Researcher: What surface does this minibinder cover on its target, a DUF2461 domain-containing protein from the Bacteroidota/Chlorobiota group?

Target: MFLLNYNCKLIFLLESPYFFISTKDEYKPKNGTFMIFFDKDCLLFLKELSQNNNREWFNKNKERYIKSVKEPFKIFIQHMIYKIQEDNPNLIVTPKEAIFRIYRDVRFSKDKSPYKTQLGAVIANGGRKSLNGTEVYIEISPQYVRLYSGIYQLSKENLYNLRTYIAKNLTLFNKTLNDKKFKRTFKTILGDRNKRLPKEFQSVFEKQPLIANKQFYFYKEEKAELLLSEKLTAILVKHYFTSKPMNTFLKEGIK

Starting binder: SSSEEALAIEAAARLLRRNGGSAEALPIVLEALADDDDDDDDREDDDRDRWDRFLYRHIWGRRRR

This is the structural model for those sequences.
Amino acid sequence: MFLLNYNCKLIFLLESPYFFISTKDEYKPKNGTFMIFFDKDCLLFLKELSQNNNREWFNKNKERYIKSVKEPFKIFIQHMIYKIQEDNPNLIVTPKEAIFRIYRDVRFSKDKSPYKTQLGAVIANGGRKSLNGTEVYIEISPQYVRLYSGIYQLSKENLYNLRTYIAKNLTLFNKTLNDKKFKRTFKTILGDRNKRLPKEFQSVFEKQPLIANKQFYFYKEEKAELLLSEKLTAILVKHYFTSKPMNTFLKEGIK
Amino acid sequence: SSSEEALAIEAAARLLRRNGGSAEALPIVLEALADDDDDDDDREDDDRDRWDRFLYRHIWGRRRR
Repeated sequence: MFLLNYNCKLIFLLESPYFFISTKDEYKPKNGTFMIFFDKDCLLFLKELSQNNNREWFNKNKERYIKSVKEPFKIFIQHMIYKIQEDNPNLIVTPKEAIFRIYRDVRFSKDKSPYKTQLGAVIANGGRKSLNGTEVYIEISPQYVRLYSGIYQLSKENLYNLRTYIAKNLTLFNKTLNDKKFKRTFKTILGDRNKRLPKEFQSVFEKQPLIANKQFYFYKEEKAELLLSEKLTAILVKHYFTSKPMNTFLKEGIK
Repeated sequence: SSSEEALAIEAAARLLRRNGGSAEALPIVLEALADDDDDDDDREDDDRDRWDRFLYRHIWGRRRR
């Protein structure tokens, strides 16, 4: 039965009326960066879900979810994984490991809506199980596409080590933060701040308040219509590369 | 489920057509189809919940009214 699963998928693809239809579109670029993953029904479905967030509506529209949202997103994330692997061959993750479920955990929430209205994927070793999230997190919604990077969660030990590294390398940190590409794309580093710092960091705080951050993450937001563009992957890959100097700095600070 | 699998294959075929049957698109599509995601293990993973809590606290939890 193993042959049935894979071979059946291949046979259906080869016999599908969609497989042999050549597009009217011109020559495709060689590098495979220019692919179209989504149609307008992706954005329409997510918008309607936000307005009809209940099980009855979702179940009636489940075919649209699978065909226009779930599977296209899975293929898109696979493409992003391949592109990042070209730069980082040590990245090992599958879309299954990377992609968050659409179901909300509402056990302790006042809002009992059963579904997320955004899709997200963590492209890092171990996917959602990644402890530090230092590669990328991609999120799509009816309003935006976002690429996040940096460090989302730090142990007390790693937070101390990172703060020590920033303090000892403050000139390089500031240069990296103020790089024109980084600043234009990501603006600044985000995160909650501790109200009190250990004494050894207090003088650095006056020069660089970001040392008080508990997380060190940043993101670029694009309009949701980017999802429909063949340039989607290329634009996000550009943001990935723009993020790398700061990510390299942060990674050095946590060993 | 076999009906969800058929829908997934239909979605993949649409995507291949949209991209002119590109030789570069086919491996990506086939790899994604081979990635089995229909086995929702009802044991919740602590790492999965930790990401959801972080995202809700810092990113998703700010709602517009």

Modeller: Binder helices 1 and 2 cover a hydrophobic patch around target M35, F37 and I75. An acidic loop passes target K70, K74 and K96, and helix 3 meets an aromatic surface around target F100 and Y152. Every structure and binding outcome here is computed rather than measured.

Researcher: Does binding rise after R14H/E24R/L33F?

Modeller: No, predicted binding falls sharply. Originally, R14 in helix 1 sits near like-charged target K67, while in helix 2, E24 hydrogen-bonds to the target G32 backbone and L33 grazes target K9 and L13. The mutant cannot be placed reliably, so contacts cannot explain the fall. The start remains the running best.

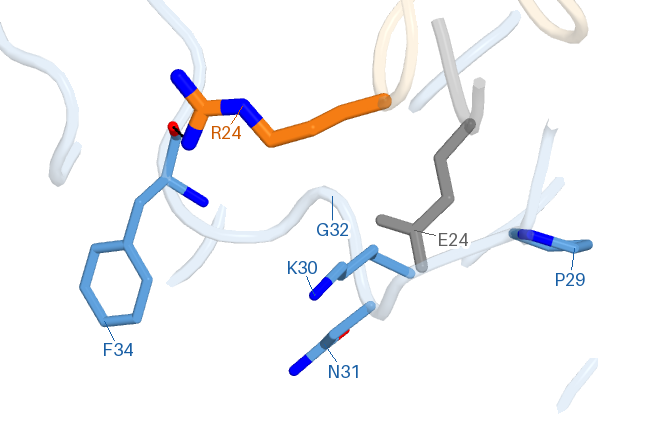
E24R is shown with the old side chain gray, the new one orange, and target residues including N31 and G32 blue. Dashes in these pictures mark polar contacts in a single prediction; the text counts only contacts that most of the models share.

Researcher: Where does A32L/R63K stand relative to the running best?

Modeller: Behind it in predicted binding, with no dependable pose. A32 in helix 2 nestles against target K74 and I75, whereas R63 in helix 3 has no consistent partner. Leucine may crowd alanine's site, though neither edit is isolated.

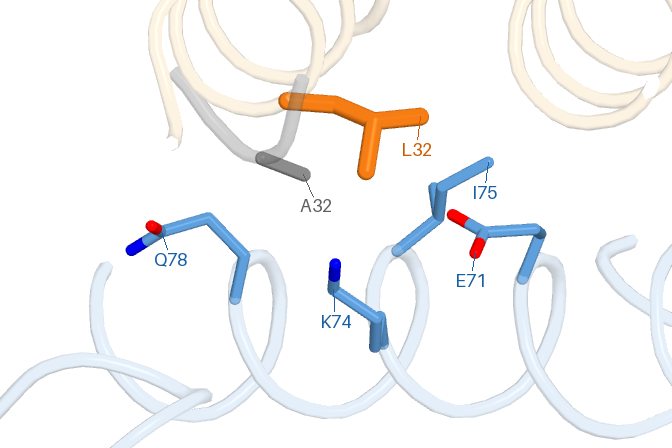
A32L is shown with target E71, K74, I75 and Q78.

Researcher: A11F/N19F would impair recognition of the target. True?

Modeller: True, predicted recognition suffers greatly. In helix 1, A11 lies against target K67 and E71, and N19 hydrogen-bonds to the target I36 backbone. Phenylalanine is bulky and its ring cannot make that bond. Either could matter, but the mutant's placement is too uncertain to tell.

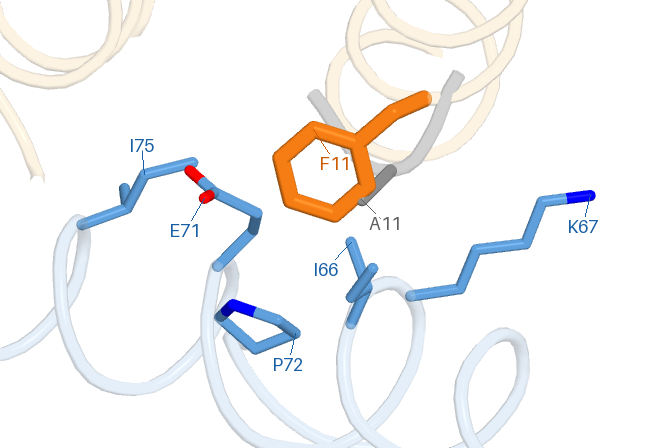
A11F is shown with target K67, E71 and I75.

Researcher: Determine whether binding rises after D52E/F54W.

Modeller: Yes, predicted binding rises, making this the running best. In helix 3, the longer E52 keeps the salt bridge to target K116 and also reaches target F100. W54 retains packing against target Y152 and Y217 and adds a hydrogen bond to the former's backbone, which tryptophan's ring NH allows. Either edit may contribute.

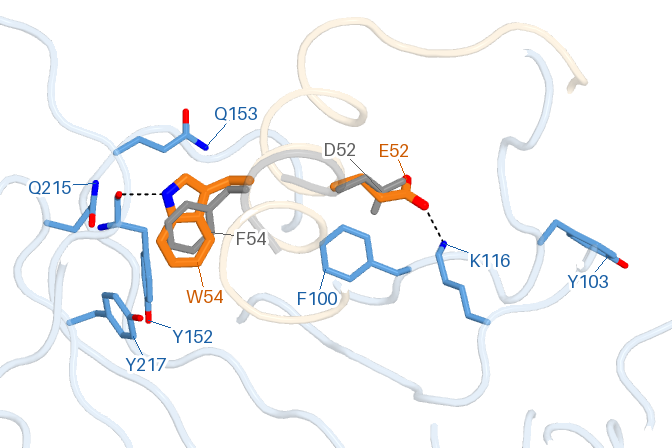
D52E/F54W is shown with target F100, K116, Y152 and Y217.

Researcher: Where does A13Y/I28H/H58N stand?

Modeller: Far behind the running best, as modelled. Y13 in helix 1 broadens a faint contact with target L13, and position 58 in helix 3 stays marginal. In helix 2, H28 hydrogen-bonds to target H79 but loses isoleucine's contacts with target I75 and Q78. Binder A25 and V29 also lose packing, suggesting that a polar ring unsettles this hydrophobic face.

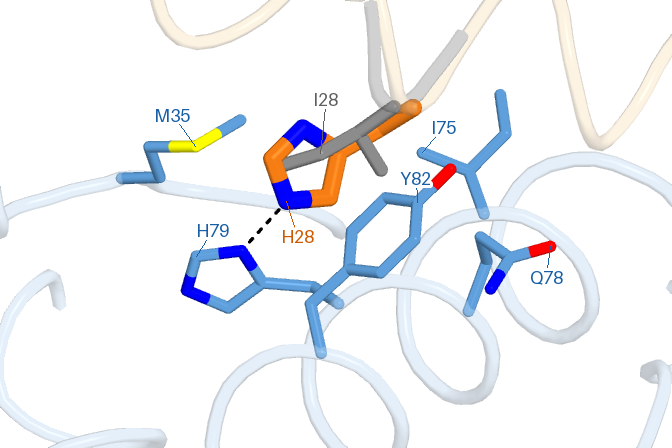
I28H is shown with target I75, Q78, H79 and Y82.

Researcher: D47A/E52D would impair recognition. True?

Modeller: True, according to the prediction. Loop residue 47 loses target K129, and the shorter D52 keeps its salt bridge to target K116 but no longer covers target F100. That fits a benefit from glutamate's reach, although D47A may share the blame.

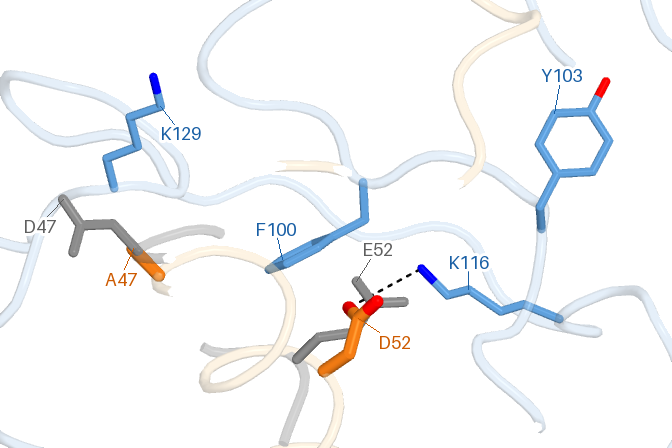
D47A/E52D is shown with target F100, K116 and K129.

Researcher: Does binding rise after D38N/R48T?

Modeller: No, predicted binding stays flat, so these loop edits are dropped. T48 replaces an arginine near positive target R101 and R128, and rests against target F100 and R128. N38 loses a faint contact with target K70, which binder D39 now salt-bridges. Binder E52 loses packing against target K116, so gains and losses may cancel.

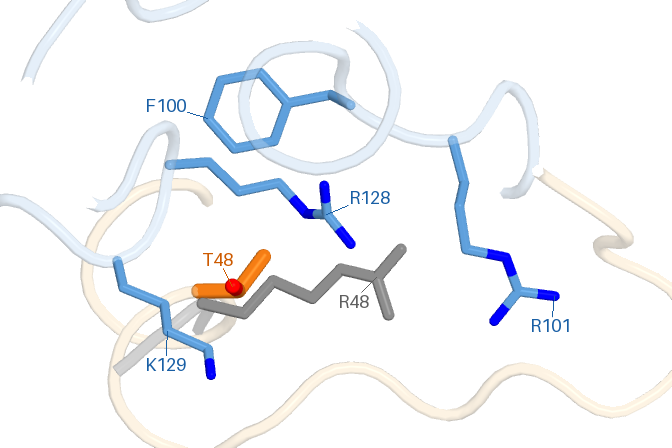
R48T is shown with target F100, R101 and R128.

Researcher: How does R17D/L30D/A34T compare with the running best?

Modeller: It falls behind in predicted binding. R17 in helix 1 brushes target Y18, while L30 and A34 in helix 2 lean on target L10 and Y6, respectively. None of their replacements holds a contact. Putting charged aspartate beside a target leucine is one plausible cost.

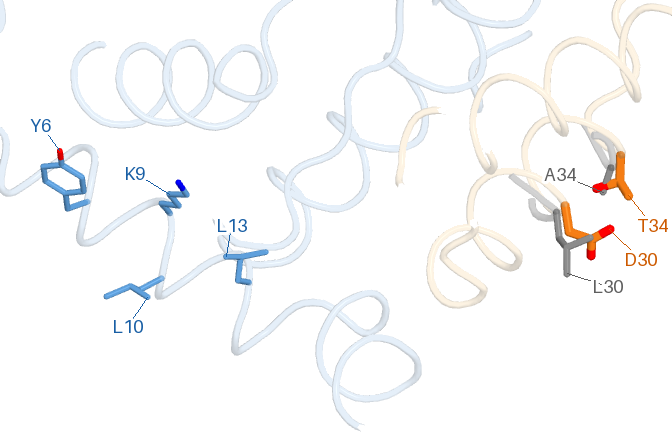
L30D/A34T is shown with target Y6, K9, L10 and L13.

Researcher: L15V/E31A/D38T would impair recognition. True?

Modeller: Not true; predicted recognition improves, and this becomes the running best. V15 in helix 1 keeps target F37 and I75 and adds target P72. A31 in helix 2 still meets target Q78 and Y82, while loop residue T38 gives up a faint contact with target K70. Compact side chains may fit better, but no edit earns separate credit.

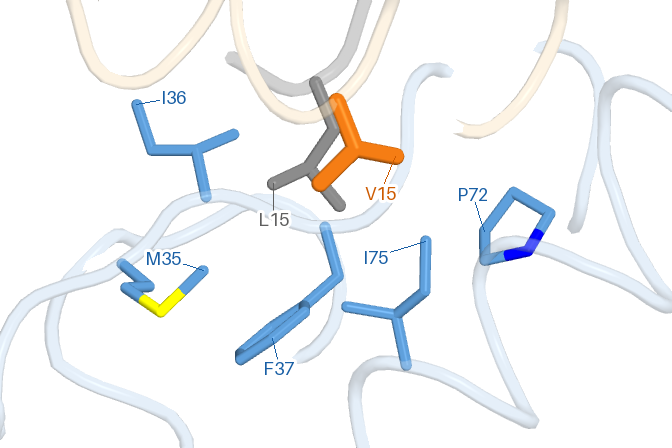
L15V is shown with target F37, P72 and I75.

Researcher: Determine whether binding rises after P27R/D36G.

Modeller: Yes, it rises in the prediction, and both edits join the running best. In helix 2, R27 lies against target Y82, which proline only skims. In the loop, G36 trades a slight touch on target K96 for a backbone hydrogen bond to target K74. The binder shifts, with its I28 gaining target M35 and I75. Removing proline may steady the helix, and glycine may let the loop turn more easily.

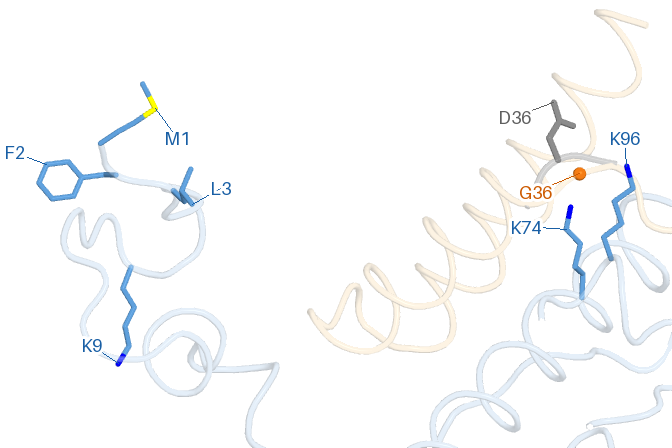
D36G is shown with target residues including K74 and K96.

Researcher: Where does L16V/R63Q stand?

Modeller: Level with the running best in predicted binding, so it is not kept. Position 16 in helix 1 has no lasting contact either way. In helix 3, Q63 preserves arginine's hydrogen bond to target Y144 but loses the salt bridge to target E139. A new bridge between binder D40 and target K96 may compensate.

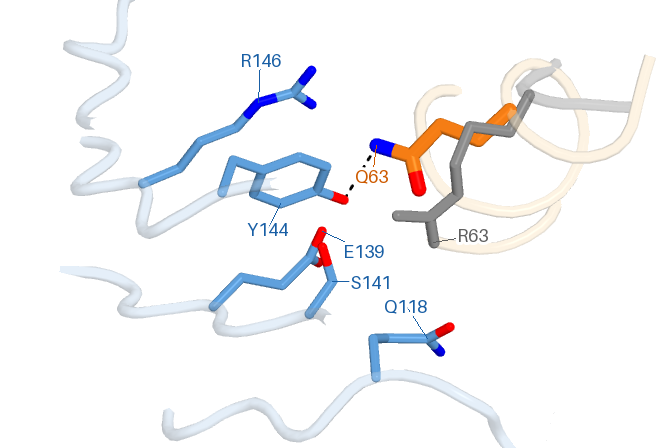
R63Q is shown with target E139, Y144 and R146.

Researcher: S1N/A25V/E44K would impair recognition. True?

Modeller: Not true; modelled recognition stays steady, and the running best stands. Terminal position 1 and loop position 44 lack stable partners before and after. In helix 2, V25 touches target M35 as alanine does. Nearby, binder N19 and A32 gain packing while V15 and I28 lose some, apparently an even exchange.

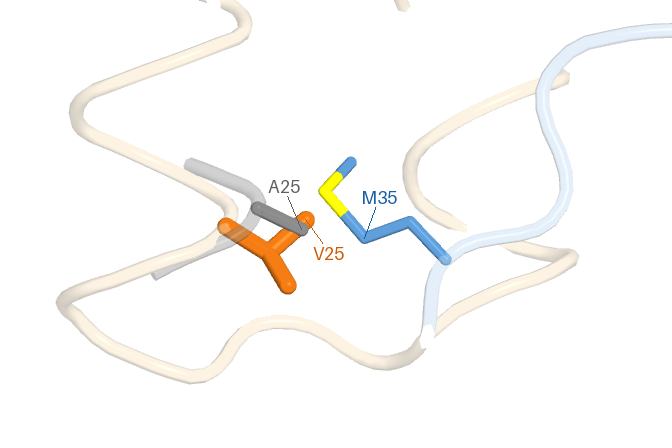
A25V is shown with target M35.

Researcher: Does binding rise after I9V/D41E?

Modeller: No, predicted binding stays flat, and neither edit is kept. Position 9 in helix 1 has no regular partner, and loop position 41 only grazes target R101 with either acid. These conservative edits probably have little to act on.

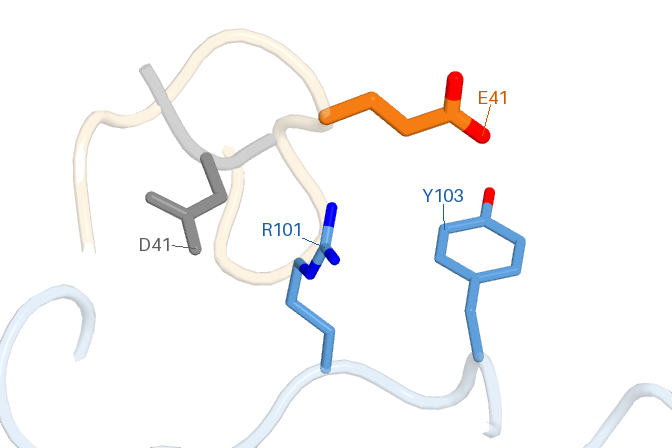
D41E is shown with target R101 and Y103, the old binder laid onto the new pose.

Researcher: Where does E24R/D37L/L55R stand against the running best?

Modeller: Behind it in the prediction, with the binder repositioned. R24 in helix 2 still touches target G32, but loop residue L37 loses aspartate's salt bridge to target K70. In helix 3, R55 bonds to target Y137 and E139 while giving up leucine's contact with target F100. The new polar contacts may not repay those losses.

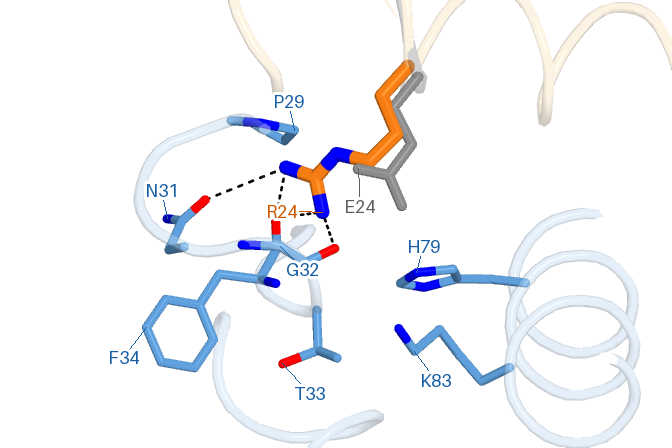
E24R is shown with target N31, G32 and F34.

Researcher: D47P/Y56D would impair recognition. True?

Modeller: Not true; predicted recognition holds steady, leaving the running best unchanged. Loop residue 47 loses a slight contact with target D105, and D56 in helix 3 loses tyrosine's hydrogen bond to target R104. These may be dispensable, or offset by binder D40 pairing with target K96.

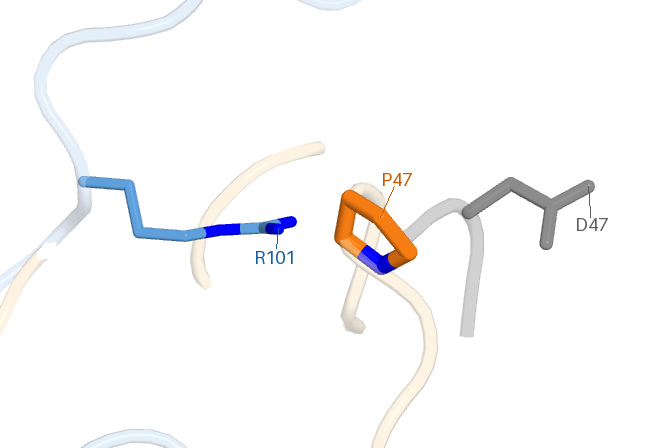
D47P is shown with target R101, the old binder laid onto the new pose.

Researcher: Determine whether binding rises after A31T/R43A.

Modeller: No, computed binding stays flat, so the edits are dropped. T31 in helix 2 keeps target Q78 and Y82 and adds a hydrogen bond to the tyrosine, perhaps merely replacing one to water. Loop position 43 has no settled contact in either form.

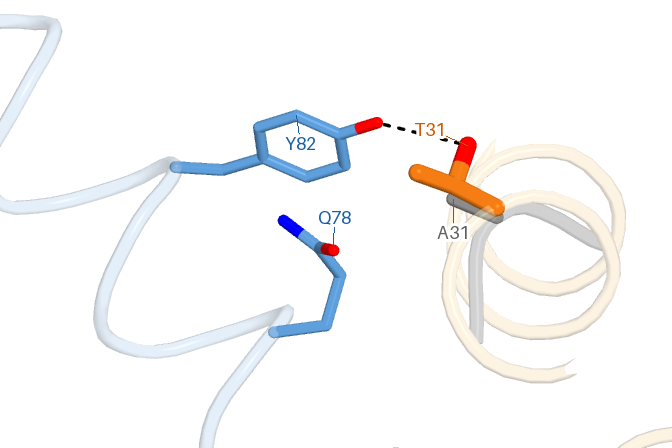
A31T is shown with target Q78 and Y82.

Researcher: Which design is best overall?

Modeller: The one carrying L15V/P27R/E31A/D36G/D38T/D52E/F54W. Its predicted binding is far better than the start's, and its interface is modelled with confidence.

Final binder: SSSEEALAIEAAARVLRRNGGSAEALRIVLAALADGDTDDDDREDDDRDRWERWLYRHIWGRRRR

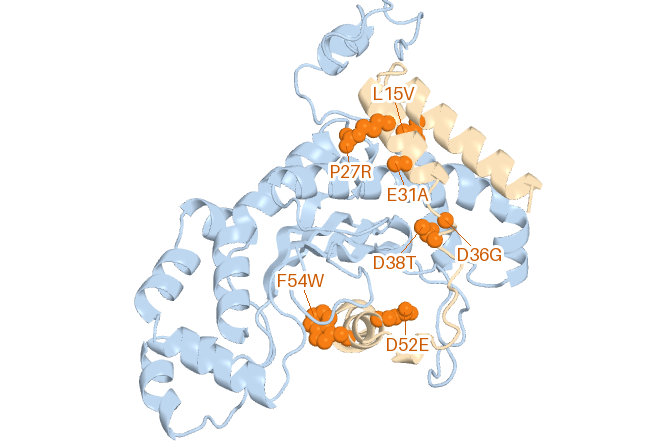
The whole final complex is shown with the target pale blue, the binder pale orange, and side chains that differ from the start as orange spheres.

Researcher: What does this target want from a binder?

Modeller: The predictions favor compact residues at binder 11, 15, 31 and 32, a hydrogen-bonding N19, and hydrophobic I28 against target M35 and I75, with R27 along target Y82. In the loop, they favor flexible G36 and acidic D37 and D39 facing target K70. In helix 3, binder W51, W54, L55 and W60 cover the aromatic surface, while E52 reaches both target F100 and K116.

Because the edits come in groups, the cautions are inferences: avoid bulky residues at binder 11, 19 and 32, polar or charged replacements at 28, 30 and 55, and loss of the acid at 37. The predictions favor added hydrogen bonds mainly where the existing packing survives, and even there a gain is not assured.